The target is a nucleotidyl transferase of the AbiEii/AbiGii toxin family: MISIDELNEVKNRRKTNLYYEEKEYLQYIFLNALSKFADNFVFKGGTCLRICYGLERASEDLDFSTGLSLKKIIGIIDQCLKDFALLNVNCNVYSKKEYQGNLRIEARFEGPLFNGNPSSTNTLKLDFNKRKVKNEVARVIPQLFSDVPAFTIVALDDKEILVEKIRALINRGQPRDLYDVWVLLNNSVILDKKLLSAKLKEEKSKLENIKIPSKEAYTRDLKELLHYLPSYEQVKDYVLGKIVYPAKK

The starting binder is a 122-residue nanobody: EVQLVESGGRLVRTGGSLRLSCAASGFTFSIYSIGWFRQAPGKEREVVAAILGNPNYAWHADSVKGRFTISRDNAKNTVYLQMNSLKPEDTAVYYCAAFELLQEDIDETGYWGQGTQVTVSS

Here is the predicted structure of the unmutated complex.
């Protein structure tokens, strides 16, 4: 397990706080353990954007697509969680929920910031679903923490993550999804309208039903996750403009 | 079939206000977005403002933000463009269009009205 001094050095370099940097350390341990099963899981979502694509906001959940049965997923995750013990990080799974072939596992960890008080623990949420993905890419994750070597993970392509984030705005309208769409579009990730249309058709959804969070929710939910929070109006208007403005020649 | 009829375009002085109306028939807002476009002589047609289908999100181009407001009345199937603090640069033919967000080339795939002339004098 890394020292508090090393955690502080990484936190300062990454411009995060100790809580989120500890969470990222735990995410790296888990992803390194899961890399032995890379052919079975596609890493996606906001934490994939952060770890694989350089997103600046802190991200908490680990999201995966997989074709494996729930029993096989649970068996693999139990094996991956044993790697925490090798680093002297105590782990306890406190929630395991199944829904329509989907699985959410929640685990609690005694990381570098643990001081004996239960309130000094940290958590990971692991989400697995059977949604089909089309564009996988192998990503080499460089070493960030001294006791977690570089590893390879199979990630979702950022063009497909953009499409999935827009679909999430239709389904739930969370501020993090709006910010992530803005970052991707602003970084010149091309919106694949055919792929978006296909994914919306699977759920009988329409882009016109997109849910834009309020300014108050945007500020409240994102202020802790970012060193610099772009203005709500800039983010909202840019995203809507890219969606509304039809291509012209 | 979708049909759109613009009205309300006229001559107005700089600093004046004007409201354009777009009466729509043959569509629902849950299927189509609707927007205002304008074309000045010798220039390409540009989007001014739009309302995304359902729910009702308004978007305005930077050139008109704070001066123009798009709105809609679902009971009348009508979309409005309230234009305040008008400038000579706003002089154009204003068009209402209905389109799907994922369709390309809305000049050919969208439904267009015939246009209404707005002229802003010094």
């Amino acid at each position: 397990m890394i020292s508090i001094d090393e955690l502080n050095e990484v936190k300062n370099r990454r411009k995060t706080n100790l809580y989120y940097e500890e969470k990222e350390y735990l995410q790296y341990i888990f992803l390194n353990a899961l890399s032995k099963f890379a052919d079975n899981f596609v890493f996606k979502g906001g934490t994939c954007l952060r770890i694989c694509y350089g997103l600046e906001r802190a991200s908490e959940d680990l999201d995966f697509s997989t074709g494996l049965s729930l029993k096989k997923i649970i068996g693999i995750i139990d094996q991956c969680l044993k790697d925490f013990a090798l680093l002297n990080v105590n782990c306890n799974v406190y929630s395991k929920k199944e829904y329509q072939g989907n699985l959410r596992i929640e685990a609690r960890f005694e990381g570098p910031l643990f001081n004996g008080n239960p309130s000094s623990t940290n958590t990971l949420k692991l989400d697995f679903n059977k949604r089909k993905v089309k564009n996988e890419v192998a990503r080499v994750i460089p070493q960030l923490f001294s006791d977690v070597p570089a590893f390879t993970i199979v990630a979702l392509d950022d063009k497909e993550i953009l499409v999935e984030k827009i679909r999430a705005l239709i389904n739930r309208g969370q501020p993090r999804d709006l910010y992530d769409v803005w970052v991707l579009l602003n970084n010149s990730v091309i919106l694949d309208k055919k792929l978006l249309s296909a994914k919306l058709k699977e759920e009988k959804s329409k882009l016109e039903n997109i849910k834009i969070p309020s300014k108050e929710a945007y500020t409240r939910d994102l202020k802790e996750l970012l060193h610099y929070l772009p203005s709500y109006e800039q983010v909202k208007d840019y995203v809507l403009g890219k969606i509304v403005y039809p291509a012209k020649k | 079939e979708v049909q759109l009829v613009e009205s309300g375009g006229r001559l107005v002085r700089t600093g004046g206000s004007l409201r354009l109306s777009c009466a729509a028939s043959g569509f629902t807002f849950s299927i189509y977005s609707i927007g205002w476009f304008r074309q000045a002589p010798g220039k390409e047609r540009e989007v001014v403002a739009a309302i995304l289908g359902n729910p009702n999100y308004a978007w305005h181009a930077d050139s008109v933000k704070g001066r123009f407001t798009i709105s809609r009345d679902n009971a009348k199937n009508t979309v409005y463009l309230q234009m305040n603090s008008l400038k000579p640069e706003d002089t154009a033919v204003y068009y209402c269009a209905a389109f799907e967000l994922l369709q390309e080339d809305i000049d050919e795939t969208g439904y267009w009205g015939q246009g209404t002339q707005v002229t802003v004098s010094s």

Numbering is sequential along each chain, not by an antibody scheme; residues numbered above 122 belong to the target. The site comprises helical residues within K193–L200 and K236–V244, the loop L207–I212, and Y245 and P246. The nanobody engages it mainly through CDR2 and CDR3. All structures and outcomes here are computed, not measured. Each design is compared with the baseline, the best design up to that point.

## Design 1: N54H

What N54H produces is essentially unaltered predicted binding. In CDR2, N54 forms a backbone-to-backbone hydrogen bond with target E208, whereas histidine only grazes E208 and N209. That bond therefore seems dispensable. The starting design remains the baseline.

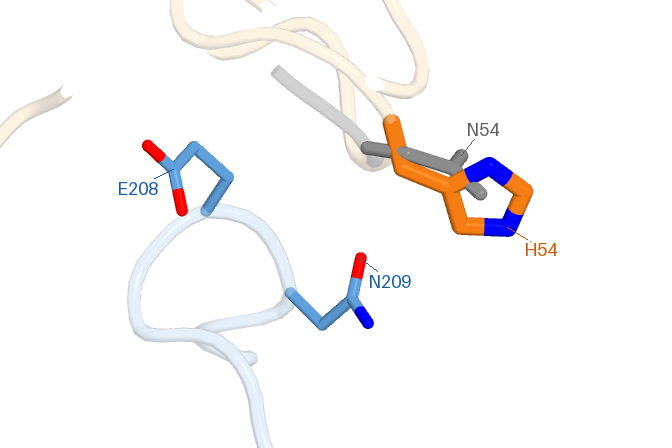
N54H, with the old side chain in gray, the new one in orange, and target E208 and N209 in blue. Dashes in these pictures mark polar contacts in a single prediction; only those that persist from model to model count as bonds in the text.

## Design 2: S30Q+E100Y

S30Q+E100Y leaves the binder's predicted potency about the same. Position 30 in CDR1 stays out of steady contact, while Y100 in CDR3 packs against target E208, which glutamate hardly reaches. Binder L102 trades target L196 for L191 and I243. With no net benefit, neither mutation is kept.

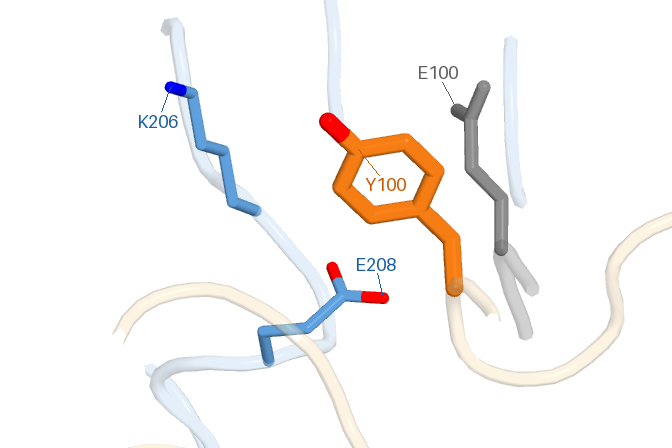
E100Y beside target K206 and E208.

## Design 3: Y57W+L102S

There is reason to expect that Y57W+L102S makes binding weaker. In the baseline, Y57 of CDR2 rests on target I210 and I212 and hydrogen-bonds to the I212 backbone, while L102 of CDR3 lies against K193, L196, S197 and L207. The variant cannot be placed reliably and is dropped. Losing either the tyrosine hydroxyl or the leucine's nonpolar bulk could be responsible.

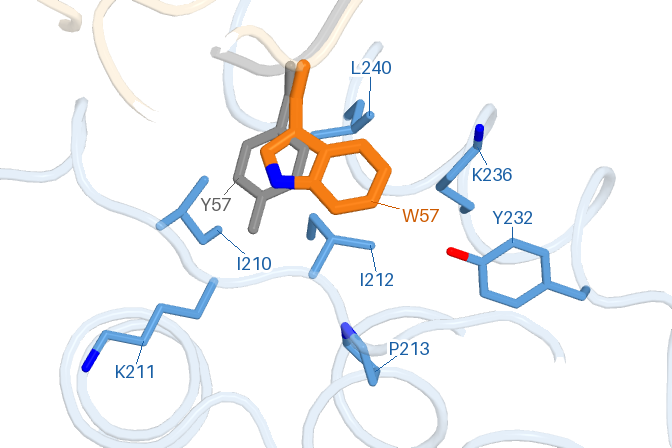
Y57W among target residues including I210, I212 and L240.

## Design 4: I31E+L52F

What I31E+L52F produces is tighter predicted binding. In CDR2, L52 contacts only target V244, whereas the larger phenylalanine spans I210, L240 and V244; binder A50 now meets V244 too. E31 in CDR1 merely brushes target K206. Fuller hydrophobic packing is a plausible cause, although the mutations are not tested separately. Both enter the baseline.

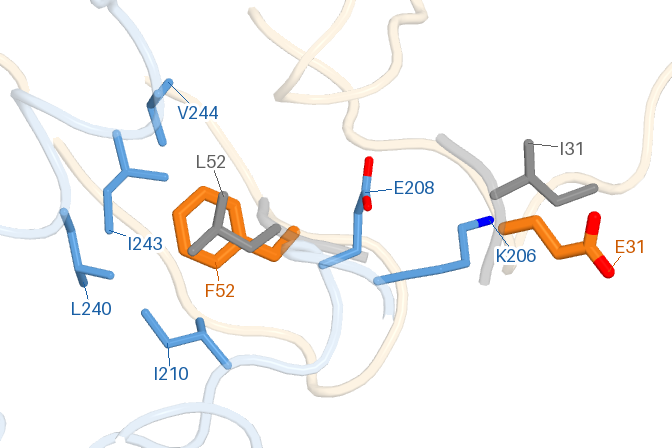
L52F and I31E with target residues including K206, I210, L240 and V244.

## Design 5: S33T+Y57D

S33T+Y57D is predicted to render the binder far less potent, and the pair is discarded. No dependable pose emerges. S33 in CDR1 only skims target E208, so suspicion falls on position 57, where a short, charged aspartate would poorly replace a ring lying on two target isoleucines.

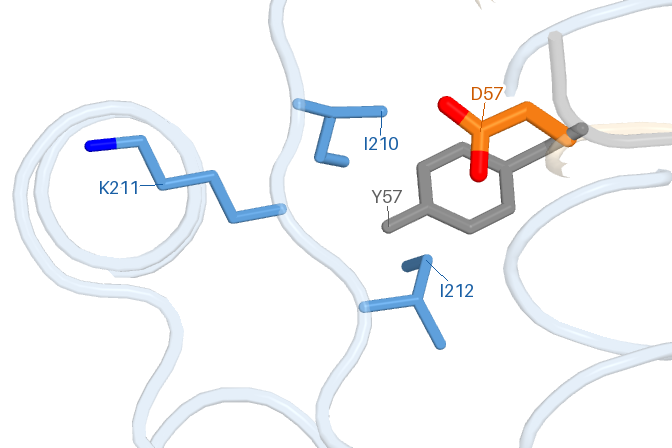
Y57D, laid onto the baseline pose, beside target I210, K211 and I212.

## Design 6: F99V+L101Y

F99V+L101Y, both in CDR3, can be expected to weaken binding. L101 nestles among target L207, E208, I243 and V244, its backbone hydrogen-bonded to E208. The variant's pose shifts: Y101 meets K206 instead, binder L102 leaves its target helix for E208, and binder Q103 reaches S197. Position 99 loses a marginal contact with V244. Tyrosine may be too large for the leucine's place, and the baseline stands.

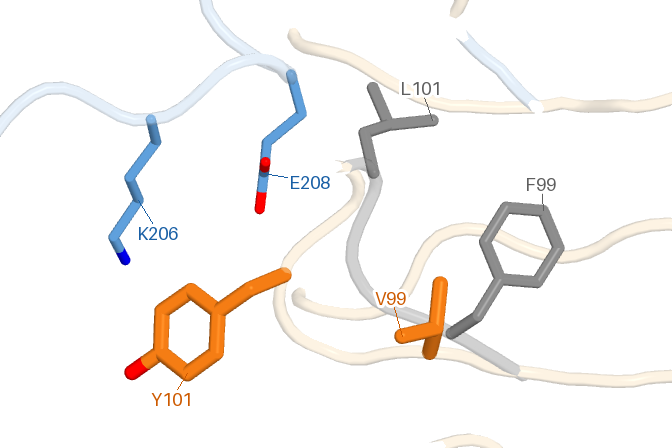
L101Y and F99V near target K206 and E208, with the old binder laid onto the new pose.

## Design 7: G53R

What G53R produces is weaker predicted binding. G53 in CDR2 has no steady target contact; arginine packs against target E208 but brings its positive charge close to K206. In this setting, repulsion may outweigh the added packing. The baseline is unchanged.

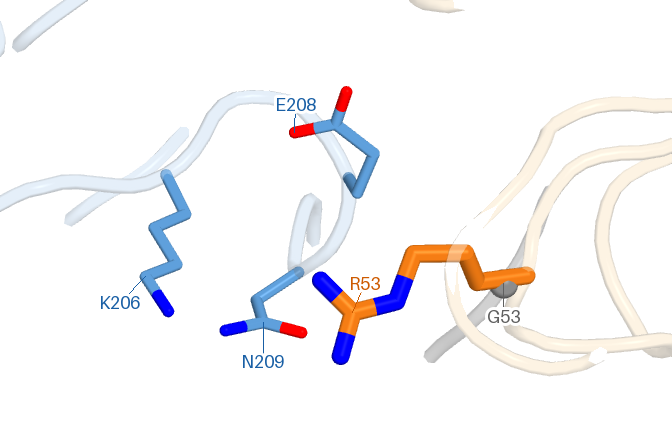
G53R beside target K206, E208 and N209.

## Design 8: N54Y+Y57F

N54Y+Y57F renders the binder less potent in the prediction, and it is set aside. N54 by now only grazes target E208 and N209, while phenylalanine lacks the hydroxyl with which Y57 bonds to the I212 backbone. That loss is a reasonable explanation, but the variant's pose is uncertain, and bulk at position 54 may also matter.

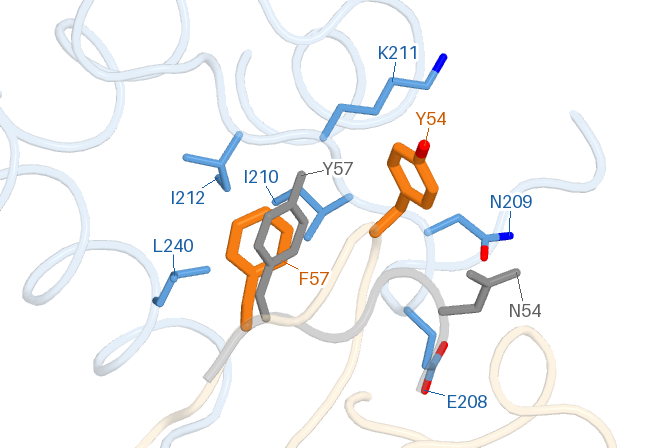
Y57F and N54Y along target residues E208–I212 and L240.

## Design 9: N56D

There is reason to expect that N56D makes binding stronger. Neither residue at this CDR2 position steadily touches the target, and the only gain is elsewhere, a hydrogen bond between the backbone of binder E31 and target K206. The local contacts do not explain the result. D56 joins the baseline.

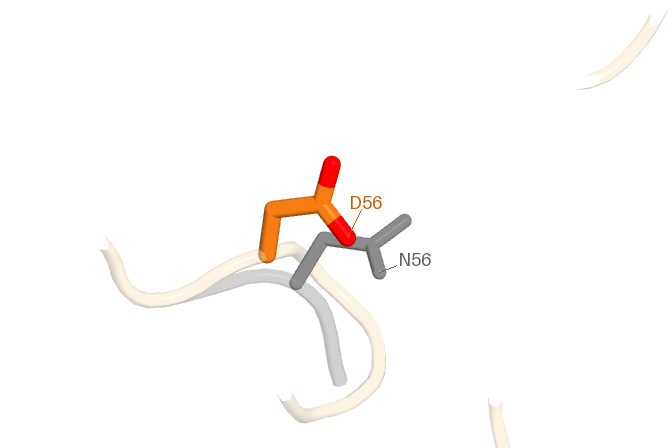
N56D, with no target residue near enough to be drawn.

## Design 10: G53E+L101Y

What G53E+L101Y produces is far weaker predicted binding, so neither mutation is retained. The complex cannot be modelled with confidence. Glutamate at position 53 might repel nearby target E208, and tyrosine may again disrupt the fit of L101 against L207, E208 and V244.

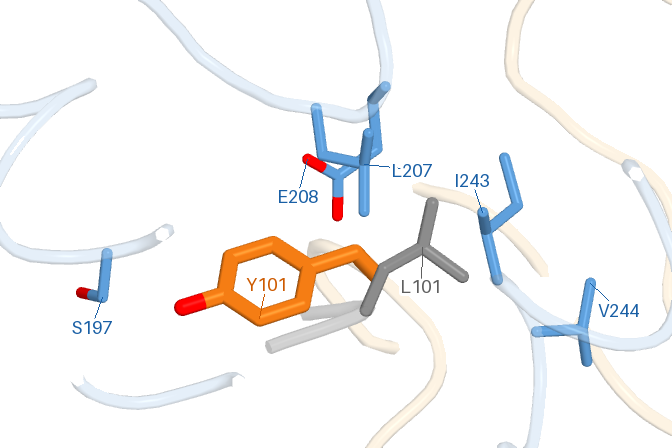
L101Y, laid onto the baseline pose, among target S197, L207, E208, I243 and V244.

## Design 11: E31Y+I106M

E31Y+I106M is predicted to render the binder far less potent. Y31 keeps the backbone hydrogen bond to target K206, and position 106 in CDR3 exchanges a glancing contact with Y245 for packing against P246. Binder Y57 loses target I210. These modest changes do not explain so large a decline, though removing a negative charge near K206 could contribute. The baseline stands.

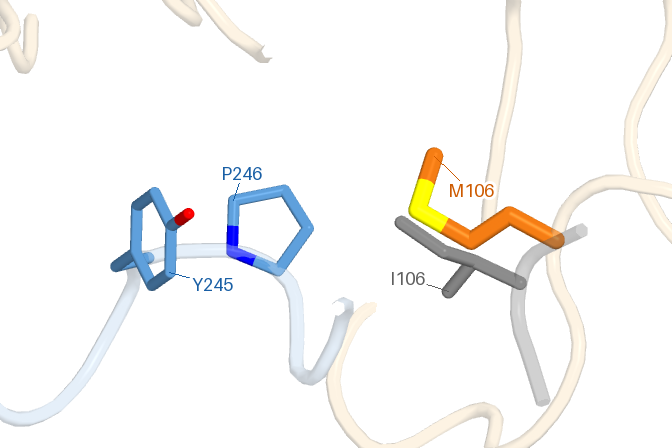
I106M beside target Y245 and P246.

## Design 12: S33T+G53R

S33T+G53R can be expected to strengthen binding. Where glycine scarcely reaches target E208, R53 packs against it and hydrogen-bonds to N209. The light contact of position 33 moves from E208 to V244, binder F52 gains I243, and binder E31 loses its bond to K206.

Unlike in design 7, the arginine shows no close approach to K206. T33, the D56 acquired since, or both may let it settle differently. The pair enters the baseline.

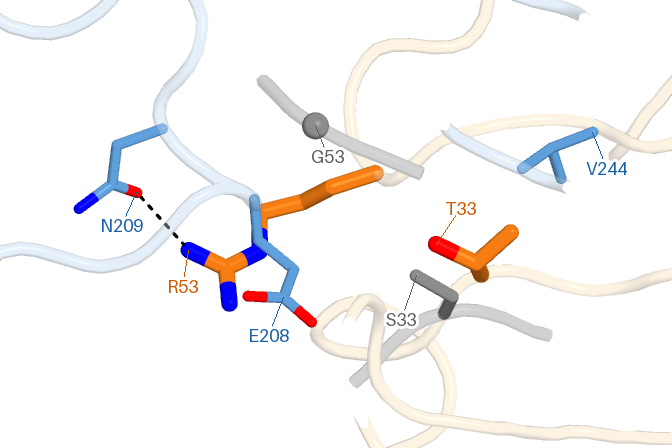
G53R and S33T with target E208, N209 and V244.

## Design 13: A50R

What A50R produces is far weaker predicted binding. A50 in CDR2 sits against target V244, and the arginine variant has no reliable pose. A long, charged side chain probably cannot be accommodated at this close, nonpolar contact. Alanine stays.

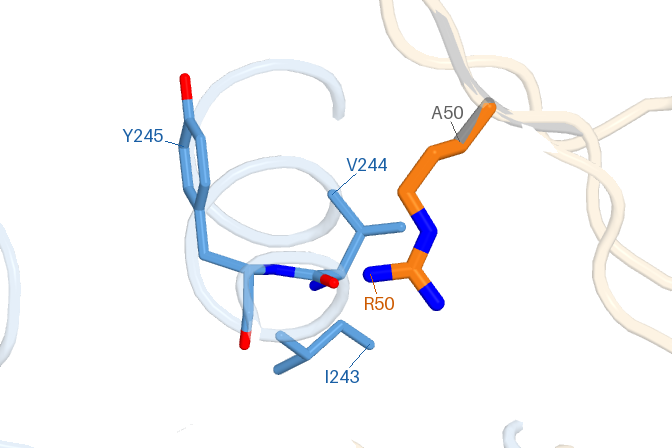
A50R, laid onto the baseline pose, beside target I243, V244 and Y245.

## Design 14: F52D+W59T

F52D+W59T renders the modelled binder far less potent. Between them, these CDR2 rings cover target L240, G241, I243, V244 and Y245. Small polar replacements would presumably strip away much of that packing, although the variant cannot be placed confidently and the two effects cannot be separated. Both rings stay.

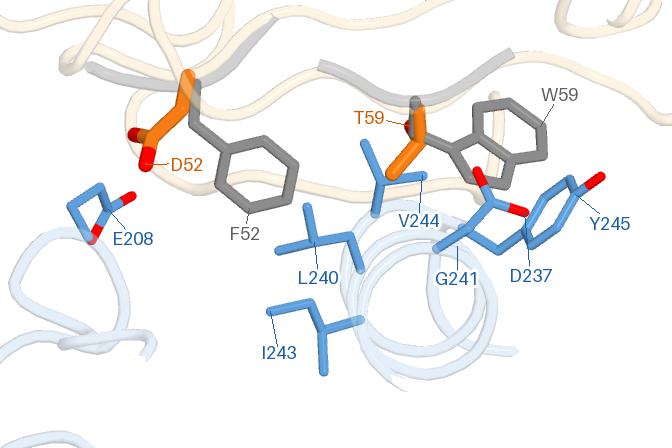
F52D and W59T, laid onto the baseline pose, with target residues including L240, V244 and Y245.

## Design 15: Y57S+E100R

There is reason to expect that Y57S+E100R makes binding far weaker. No trustworthy pose results, but serine is probably too short to reproduce the packing of Y57 against target I210, I212 and L240, or its hydrogen bond. E100 only skims target E208, though arginine there may share the blame. The baseline is unchanged.

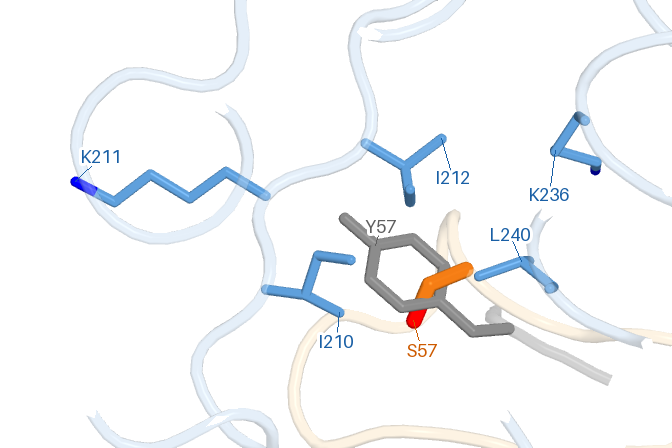
Y57S among target I210, K211, I212, K236 and L240.

## The best design and what the target favors

The highest-ranked binder is design 12, carrying I31E+S33T+L52F+G53R+N56D: EVQLVESGGRLVRTGGSLRLSCAASGFTFSEYTIGWFRQAPGKEREVVAAIFRNPDYAWHADSVKGRFTISRDNAKNTVYLQMNSLKPEDTAVYYCAAFELLQEDIDETGYWGQGTQVTVSS

Its predicted binding is far better than that of the start, and its interface is modelled with moderate confidence.

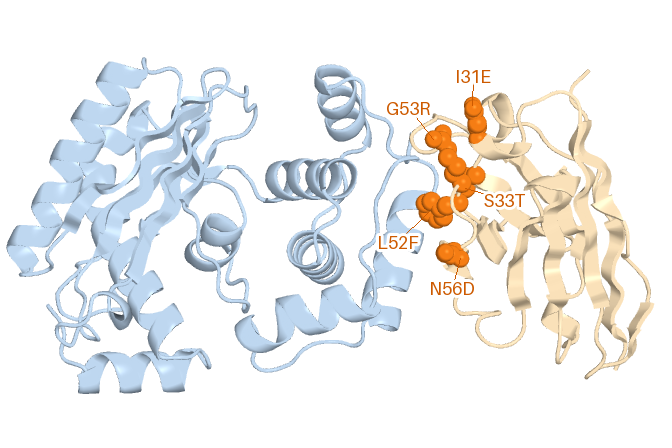
The final complex, with the target in pale blue, the binder in pale orange, and side chains differing from the start as orange spheres.

The predictions favor an aromatic CDR2 over the target's hydrophobic surface: F52 and W59 around L240 and V244, a small A50 against V244, and Y57 supplying both a ring and a hydrogen bond to the I212 backbone. In CDR3 they favor leucines at 101 and 102, reaching target L207, V244 and the helix bearing L196.

Around this core, binder V47 and I106 cover target Y245 and P246, K65 forms a salt bridge with target D237, and the D56 backbone bonds to target K236. Arginine at 53 is favored only conditionally, in the design that also has T33 and D56.

The predictions argue against arginine at 50. Less directly, since the evidence comes from paired mutations, they also disfavor replacing Y57, enlarging L101 to tyrosine, or putting small polar residues at 52, 59 or 102.